Student: What is the starting design, and how does it sit?

Tutor: It is a 91-residue minibinder against a bacterial type 11 methyltransferase. Its first helix lies across hydrophobic target side chains, while its first strand pairs with the target strand running from the M-I-I-I-F stretch. All structures here are modeled, so every binding effect is a prediction.

Student: So the target is: MDEMMRVLRPGGMIIIFETMGTGYETPNPPEFLKPYYDELVQEYGFSHKWIRTDYQFDNTLQAEQLTRFFFSDELADRVASRKLVQLPECAGVWWLQL

And the starting binder is: DALDLMRQPAPKELDVILELFRENPADIVFAFVKISNPRSPEHGVTLEFFATYDPKTDKISVAAADDEGMKNAKTVDADKLDFDFVLDVIQ

Backbone model:
Amino acid sequence: MDEMMRVLRPGGMIIIFETMGTGYETPNPPEFLKPYYDELVQEYGFSHKWIRTDYQFDNTLQAEQLTRFFFSDELADRVASRKLVQLPECAGVWWLQL
Amino acid sequence: DALDLMRQPAPKELDVILELFRENPADIVFAFVKISNPRSPEHGVTLEFFATYDPKTDKISVAAADDEGMKNAKTVDADKLDFDFVLDVIQ
Repeated sequence: MDEMMRVLRPGGMIIIFETMGTGYETPNPPEFLKPYYDELVQEYGFSHKWIRTDYQFDNTLQAEQLTRFFFSDELADRVASRKLVQLPECAGVWWLQL
Repeated sequence: DALDLMRQPAPKELDVILELFRENPADIVFAFVKISNPRSPEHGVTLEFFATYDPKTDKISVAAADDEGMKNAKTVDADKLDFDFVLDVIQ
């Protein structure tokens, strides 16, 4: 963080994207990331918003296999049982004008 | 593989970058896109790049975030910016 701010002084902008919850249609950020997000806003003064960046798959087999490999058995079972080709993803956007 | 997963979503992150450029003229932007692997948080995927925007031509230039990357910046029309372009530039 501090190195980026040192390099991009004045006239620059920092833009960060990170997950705010996989499998959720509205933000439910992982607990281990909450302190980092709080630091960005509270200590470094980043502005913040969130967007949907849902994962789209080619077919239900791919959807289940990739979801199981990257995320969890629970999410993969949900995707498989509902025969989904889409997995909800919430992404946070943090930015700071220097 | 992980790259296949990253290419599945629409490139909404890049649309947000363009929106911020158009609303907040900045000479240079450091974009930090982190895509985590939740089953193994320490093995997430991170894309880091510099970008500049020319509002007169509506073109964006992308470079890897290092000294050699800045010498090899590539330019594209803003409406054609996608992750394939970014990955080709920063690899």

With binder substitutions I to R at position 17 and N to S at position 24, is binding stronger or weaker?

Tutor: Weaker, by prediction, with no reliable pose. I17 lies against target I15 and F17, and N24 against target M13. Arginine plausibly suits that greasy patch poorly, though either substitution could be responsible.

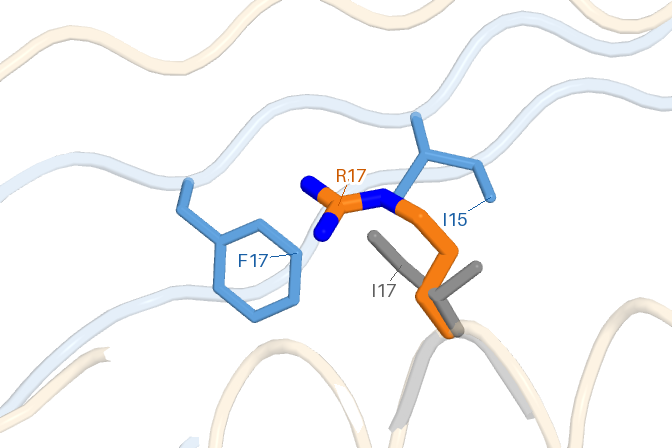
I to R at position 17 near target I15 and F17, with the old side chain gray, the new orange and the target blue. Dashes in these pictures mark polar contacts in a single prediction; the text follows the consensus of the predictions, so the two can differ.

Student: Which way does affinity move with Q to M at position 8 and E to Y at position 19?

Tutor: Downward, the models suggest, and the placement becomes uncertain. In the parent, Q8 touches target Q56 and E19 forms a salt bridge with target K49, which uncharged tyrosine cannot reproduce.

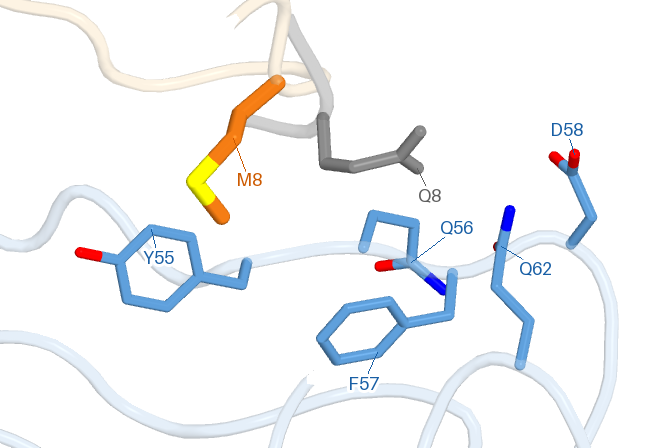
Q to M at position 8, overlaid on the parent's pose, near target Y55, Q56 and F57.

Student: Does F to N at position 32 raise, lower or preserve binding?

Tutor: It is predicted to preserve it. Asparagine keeps the backbone hydrogen bonds to target I15 and F17 and still touches I16. Strand pairing uses the main chain, which may explain the tolerance.

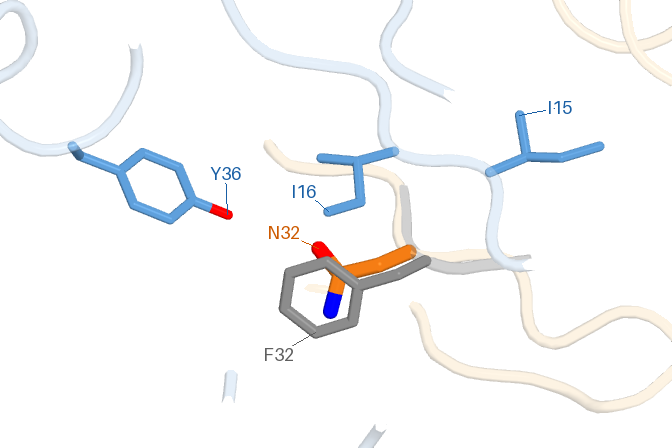
F to N at position 32 near target I15, I16 and Y36.

Student: Is binding worse or better with E to W at position 19 and D to F at position 27?

Tutor: Much worse, most likely; no convincing complex emerges. The charge facing target K49 is removed again, and D27, whose backbone bonds to target G11, becomes bulky and hydrophobic.

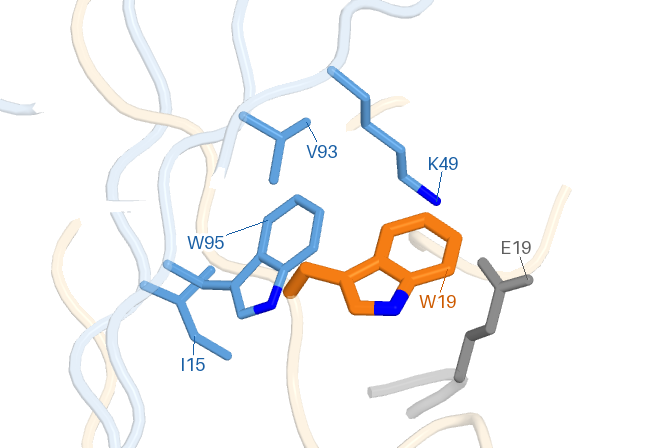
E to W at position 19, overlaid on the parent's pose, near target K49, V93 and W95.

Student: True or false: V to I at position 16 with E to M at position 19 boosts affinity.

Tutor: False; predicted affinity falls sharply, and the pose is unresolved. Isoleucine might crowd V16's place among target F17, I51 and V93. But every mutant replacing E19 has suffered, which suggests its salt bridge matters, although none isolates it.

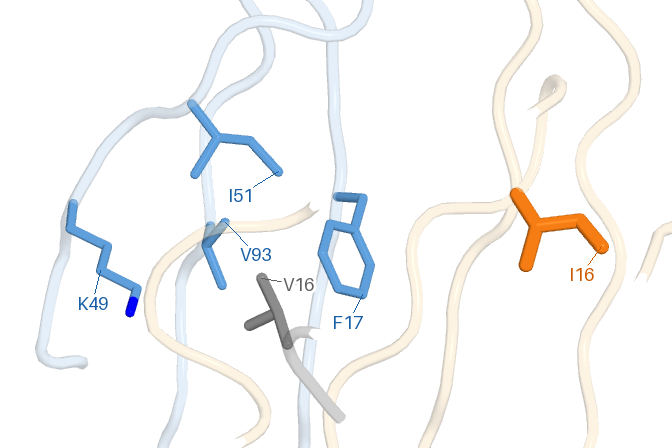
V to I at position 16, overlaid on the parent's pose, near target F17, I51 and V93.

Student: Does P to K at position 9 improve binding, or is it a liability?

Tutor: It greatly improves predicted binding. Proline only rests on target Y55. Lysine keeps that contact, packs against and hydrogen-bonds to target T53, and forms a salt bridge with target E89. Its long, positively tipped chain seems well matched here. This mutant becomes the parent.

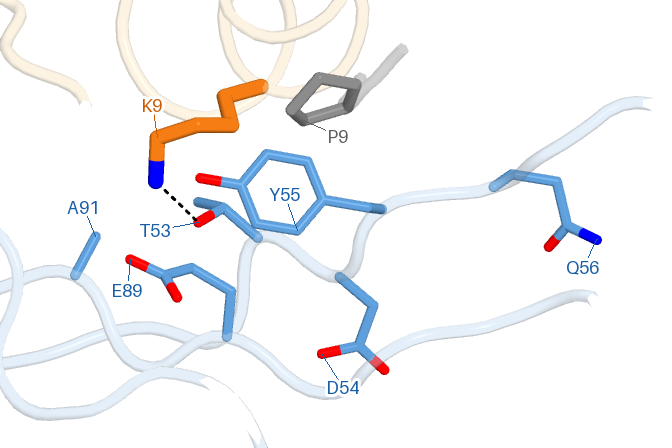
P to K at position 9 near target T53, Y55 and E89.

Student: Stronger or weaker with L to D at position 5 and N to D at position 24?

Tutor: Far weaker, as modeled. L5 nestles among target Y55, F57, F70 and F71; aspartate retains only F70 and picks up L66. Position 24 makes little contact either way, so a charge in the aromatic cluster is the likelier cause.

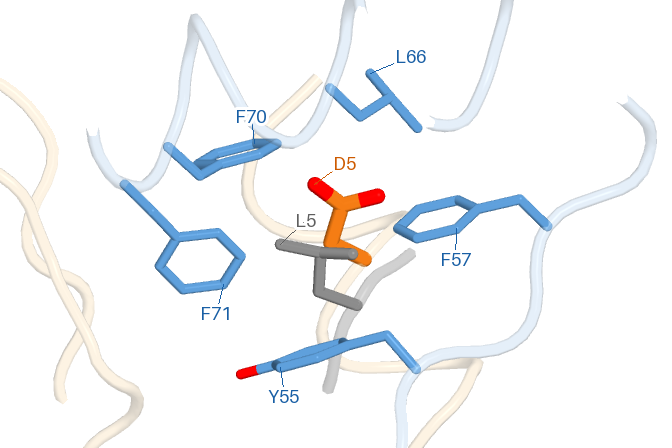
L to D at position 5 near target Y55, F57, F70 and F71.

Student: Where does affinity go with E to F at position 13 and A to F at position 26?

Tutor: Down, in the prediction. F13 reaches beyond target F17 to I51, T53 and A91, and F26 meets target M13 and Q97. Binder K9 trades its hydrogen bond from target T53 to Y55. The added packing leaves the decline unexplained.

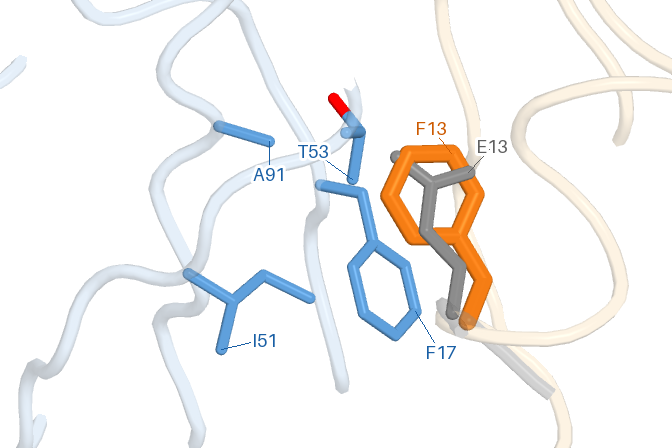
E to F at position 13 near target F17, I51, T53 and A91.

Student: Does A to S at position 31 raise, lower or preserve binding?

Tutor: The models say it lowers it. Both residues merely graze target I15, and binder H43 loses target F70 while N37 gains it. The contacts offer no clear reason.

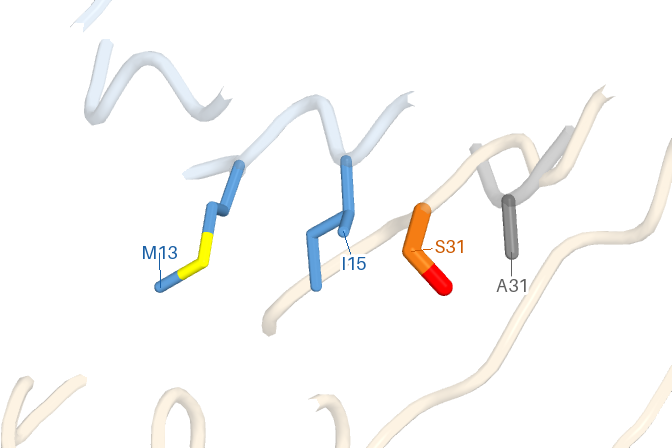
A to S at position 31, with the parent overlaid on the mutant's pose, near target M13 and I15.

Student: Worse or better with I to F at position 28 and F to I at position 30?

Tutor: Most likely neither. Position 30 gives up target V7 but keeps L8, which F28 now also touches, and backbone pairing with target M13 persists. Either hydrophobic arrangement seems acceptable. The parent stays.

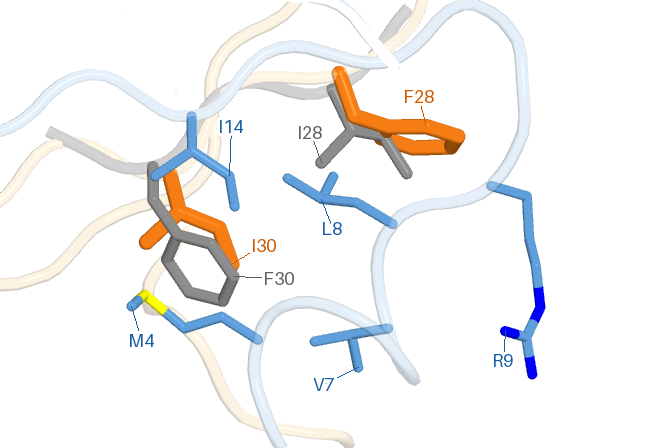
I to F at position 28 and F to I at position 30 near target M4, V7 and L8.

Student: True or false: E to P at position 13 with P to V at position 41 boosts affinity.

Tutor: False; computed affinity drops steeply. P13 still touches target F17, but binder V16 loses target V93 and I17 loses F17. Proline may distort the helix. Position 41 goes from brushing target F32 to no lasting contact.

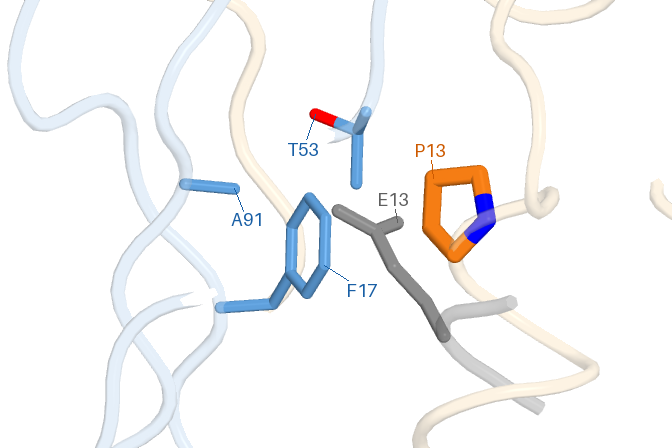
E to P at position 13 near target F17, T53 and A91.

Student: Is K to G at position 9 with K to R at position 12 an improvement or a liability?

Tutor: A predicted liability. Glycine forfeits lysine's contacts with target T53, Y55 and E89. R12 keeps the hydrogen bond to target R52's backbone and the packing on T53, so position 9 is the likelier culprit.

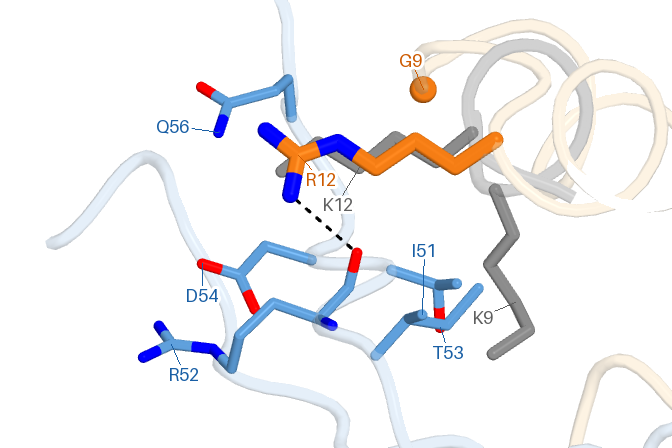
K to G at position 9 and K to R at position 12, with the parent overlaid, near target R52, T53 and D54.

Student: Stronger or weaker with F to L at position 21 and R to E at position 39?

Tutor: Weaker, by prediction. Neither residue at 21 holds a target contact. R39 skims target F71, whereas glutamate lies against S72, and binder H43 loses target F70. Nearby target D73 might disfavor an acid, but the cause is uncertain.

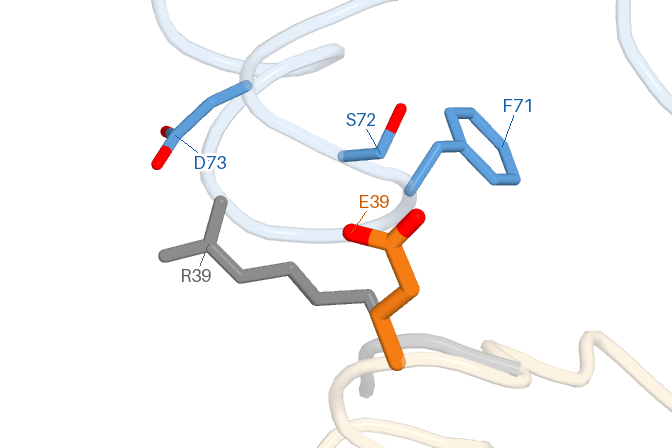
R to E at position 39 near target F71, S72 and D73.

Student: Which way does affinity move with E to L at position 13 and R to L at position 39?

Tutor: Upward, as modeled. L13 keeps the contact with target F17, and L39 now packs against target F70 and F71. Leucine plausibly suits these rings better than charged side chains do, though the credit cannot be divided. Binder N37 also gains a hydrogen bond to target Y55, while K9 loses its bond to T53. This is the new parent.

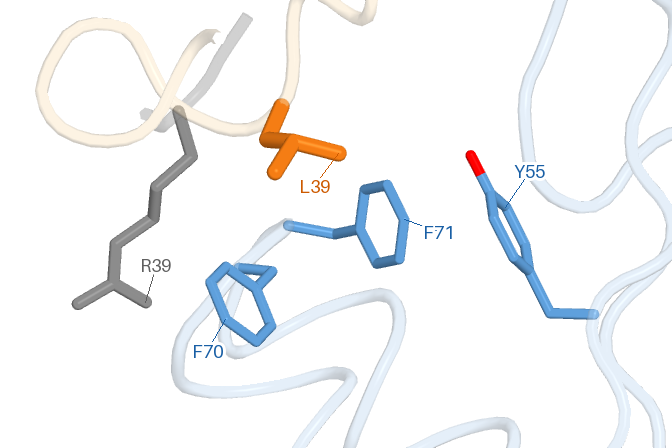
R to L at position 39, with the parent overlaid, near target Y55, F70 and F71.

Student: Does F to Y at position 50 raise, lower or preserve binding?

Tutor: Predicted binding is preserved. Phenylalanine just brushes target L8, and tyrosine V7, so the hydroxyl probably has little to influence. The parent stays.

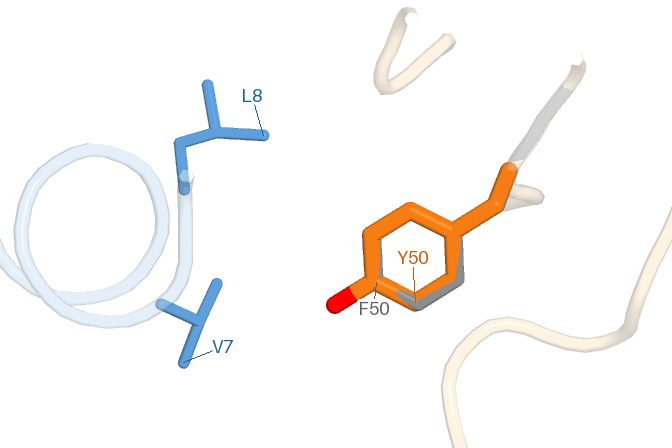
F to Y at position 50 near target V7 and L8.

Student: Worse or better with N to D at position 37 and P to V at position 38?

Tutor: Better, most likely. P38 touches target E18 and T19. Valine packs against target E18, F32 and L33, and its backbone hydrogen-bonds to E18, plausibly through the amide hydrogen proline lacks. D37 keeps the bond to target Y55 but sits near the like charges of E18 and E89, so it may not contribute. Both substitutions carry forward.

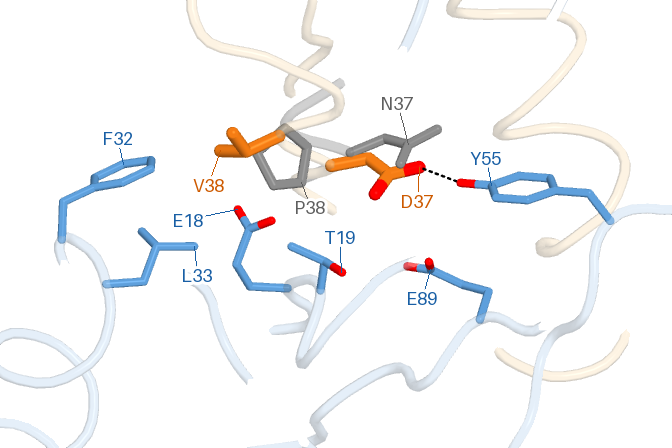
N to D at position 37 and P to V at position 38 near target E18, F32, L33 and Y55.

Student: True or false: A to R at position 26 boosts affinity.

Tutor: False; predicted affinity stays level. Alanine has no persistent contact, and arginine reaches only target G11, apparently too peripheral to matter. The parent stays.

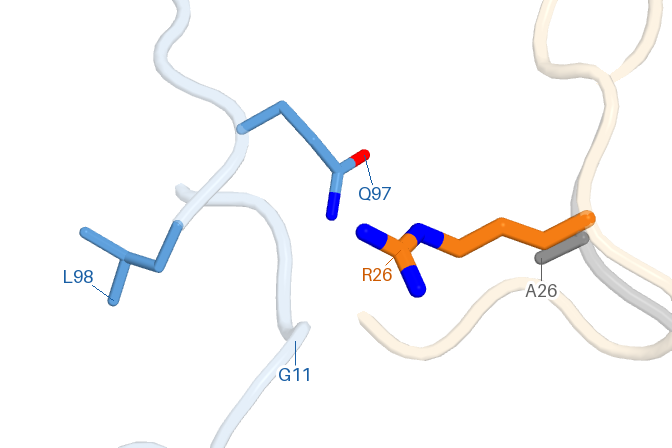
A to R at position 26 near target G11, Q97 and L98.

Student: Is F to I at position 32 an improvement or a liability?

Tutor: Neither; it is computed to be neutral. The strand's register has shifted since the start, so position 32 now pairs with target M13 and I15. Isoleucine keeps those backbone bonds and the packing on target M4 and L8, adding V7. Again, the main chain seems to matter most.

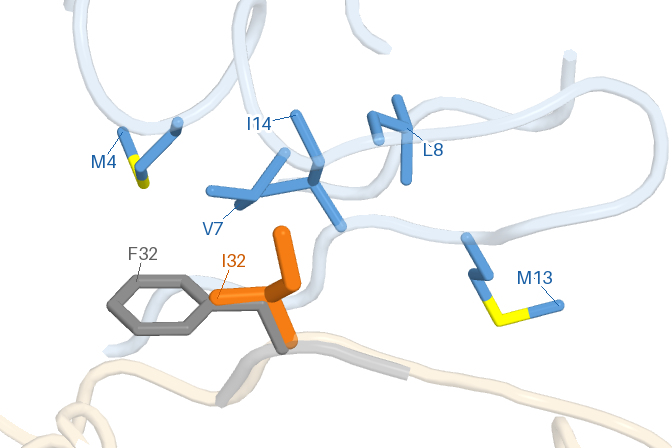
F to I at position 32 near target M4, V7, L8 and M13.

Student: Which design is best overall?

Tutor: The parent carrying K9, L13, D37, V38 and L39. It has a confidently modeled interface and is predicted to bind far better than the start: DALDLMRQKAPKLLDVILELFRENPADIVFAFVKISDVLSPEHGVTLEFFATYDPKTDKISVAAADDEGMKNAKTVDADKLDFDFVLDVIQ

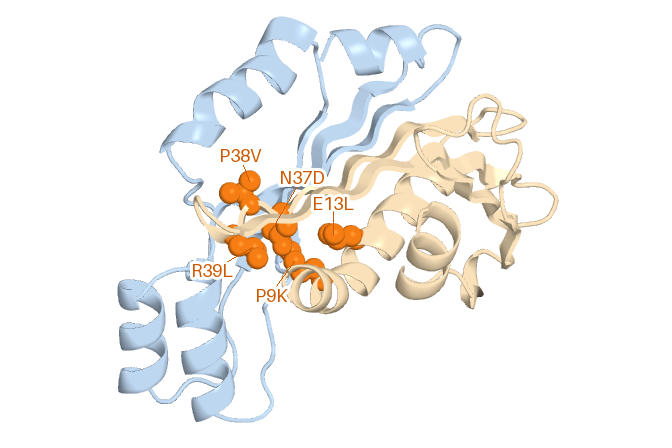
The final complex, target pale blue and binder pale orange, with side chains that differ from the start as orange spheres.

Student: What does this target want from a binder?

Tutor: The predictions favor hydrophobic helix residues: L5 against target Y55, F70 and F71, and L13, V16, I17 and L20 over the patch formed by target I15, F17, V93 and W95. Around these, they favor lysine at 9 for target E89, the clearest single gain, and probably glutamate at 19 for target K49.

They also favor a strand pairing with target M13 through F17, with some side-chain freedom at 30 and 32, followed by V38 against target F32 and L33, and L39 against target F70 and F71.

Judging mostly from paired substitutions, they discourage charges at 5 and 17, glycine at 9, proline at 13, and replacing E19. Extra contacts alone do not guarantee better predicted binding.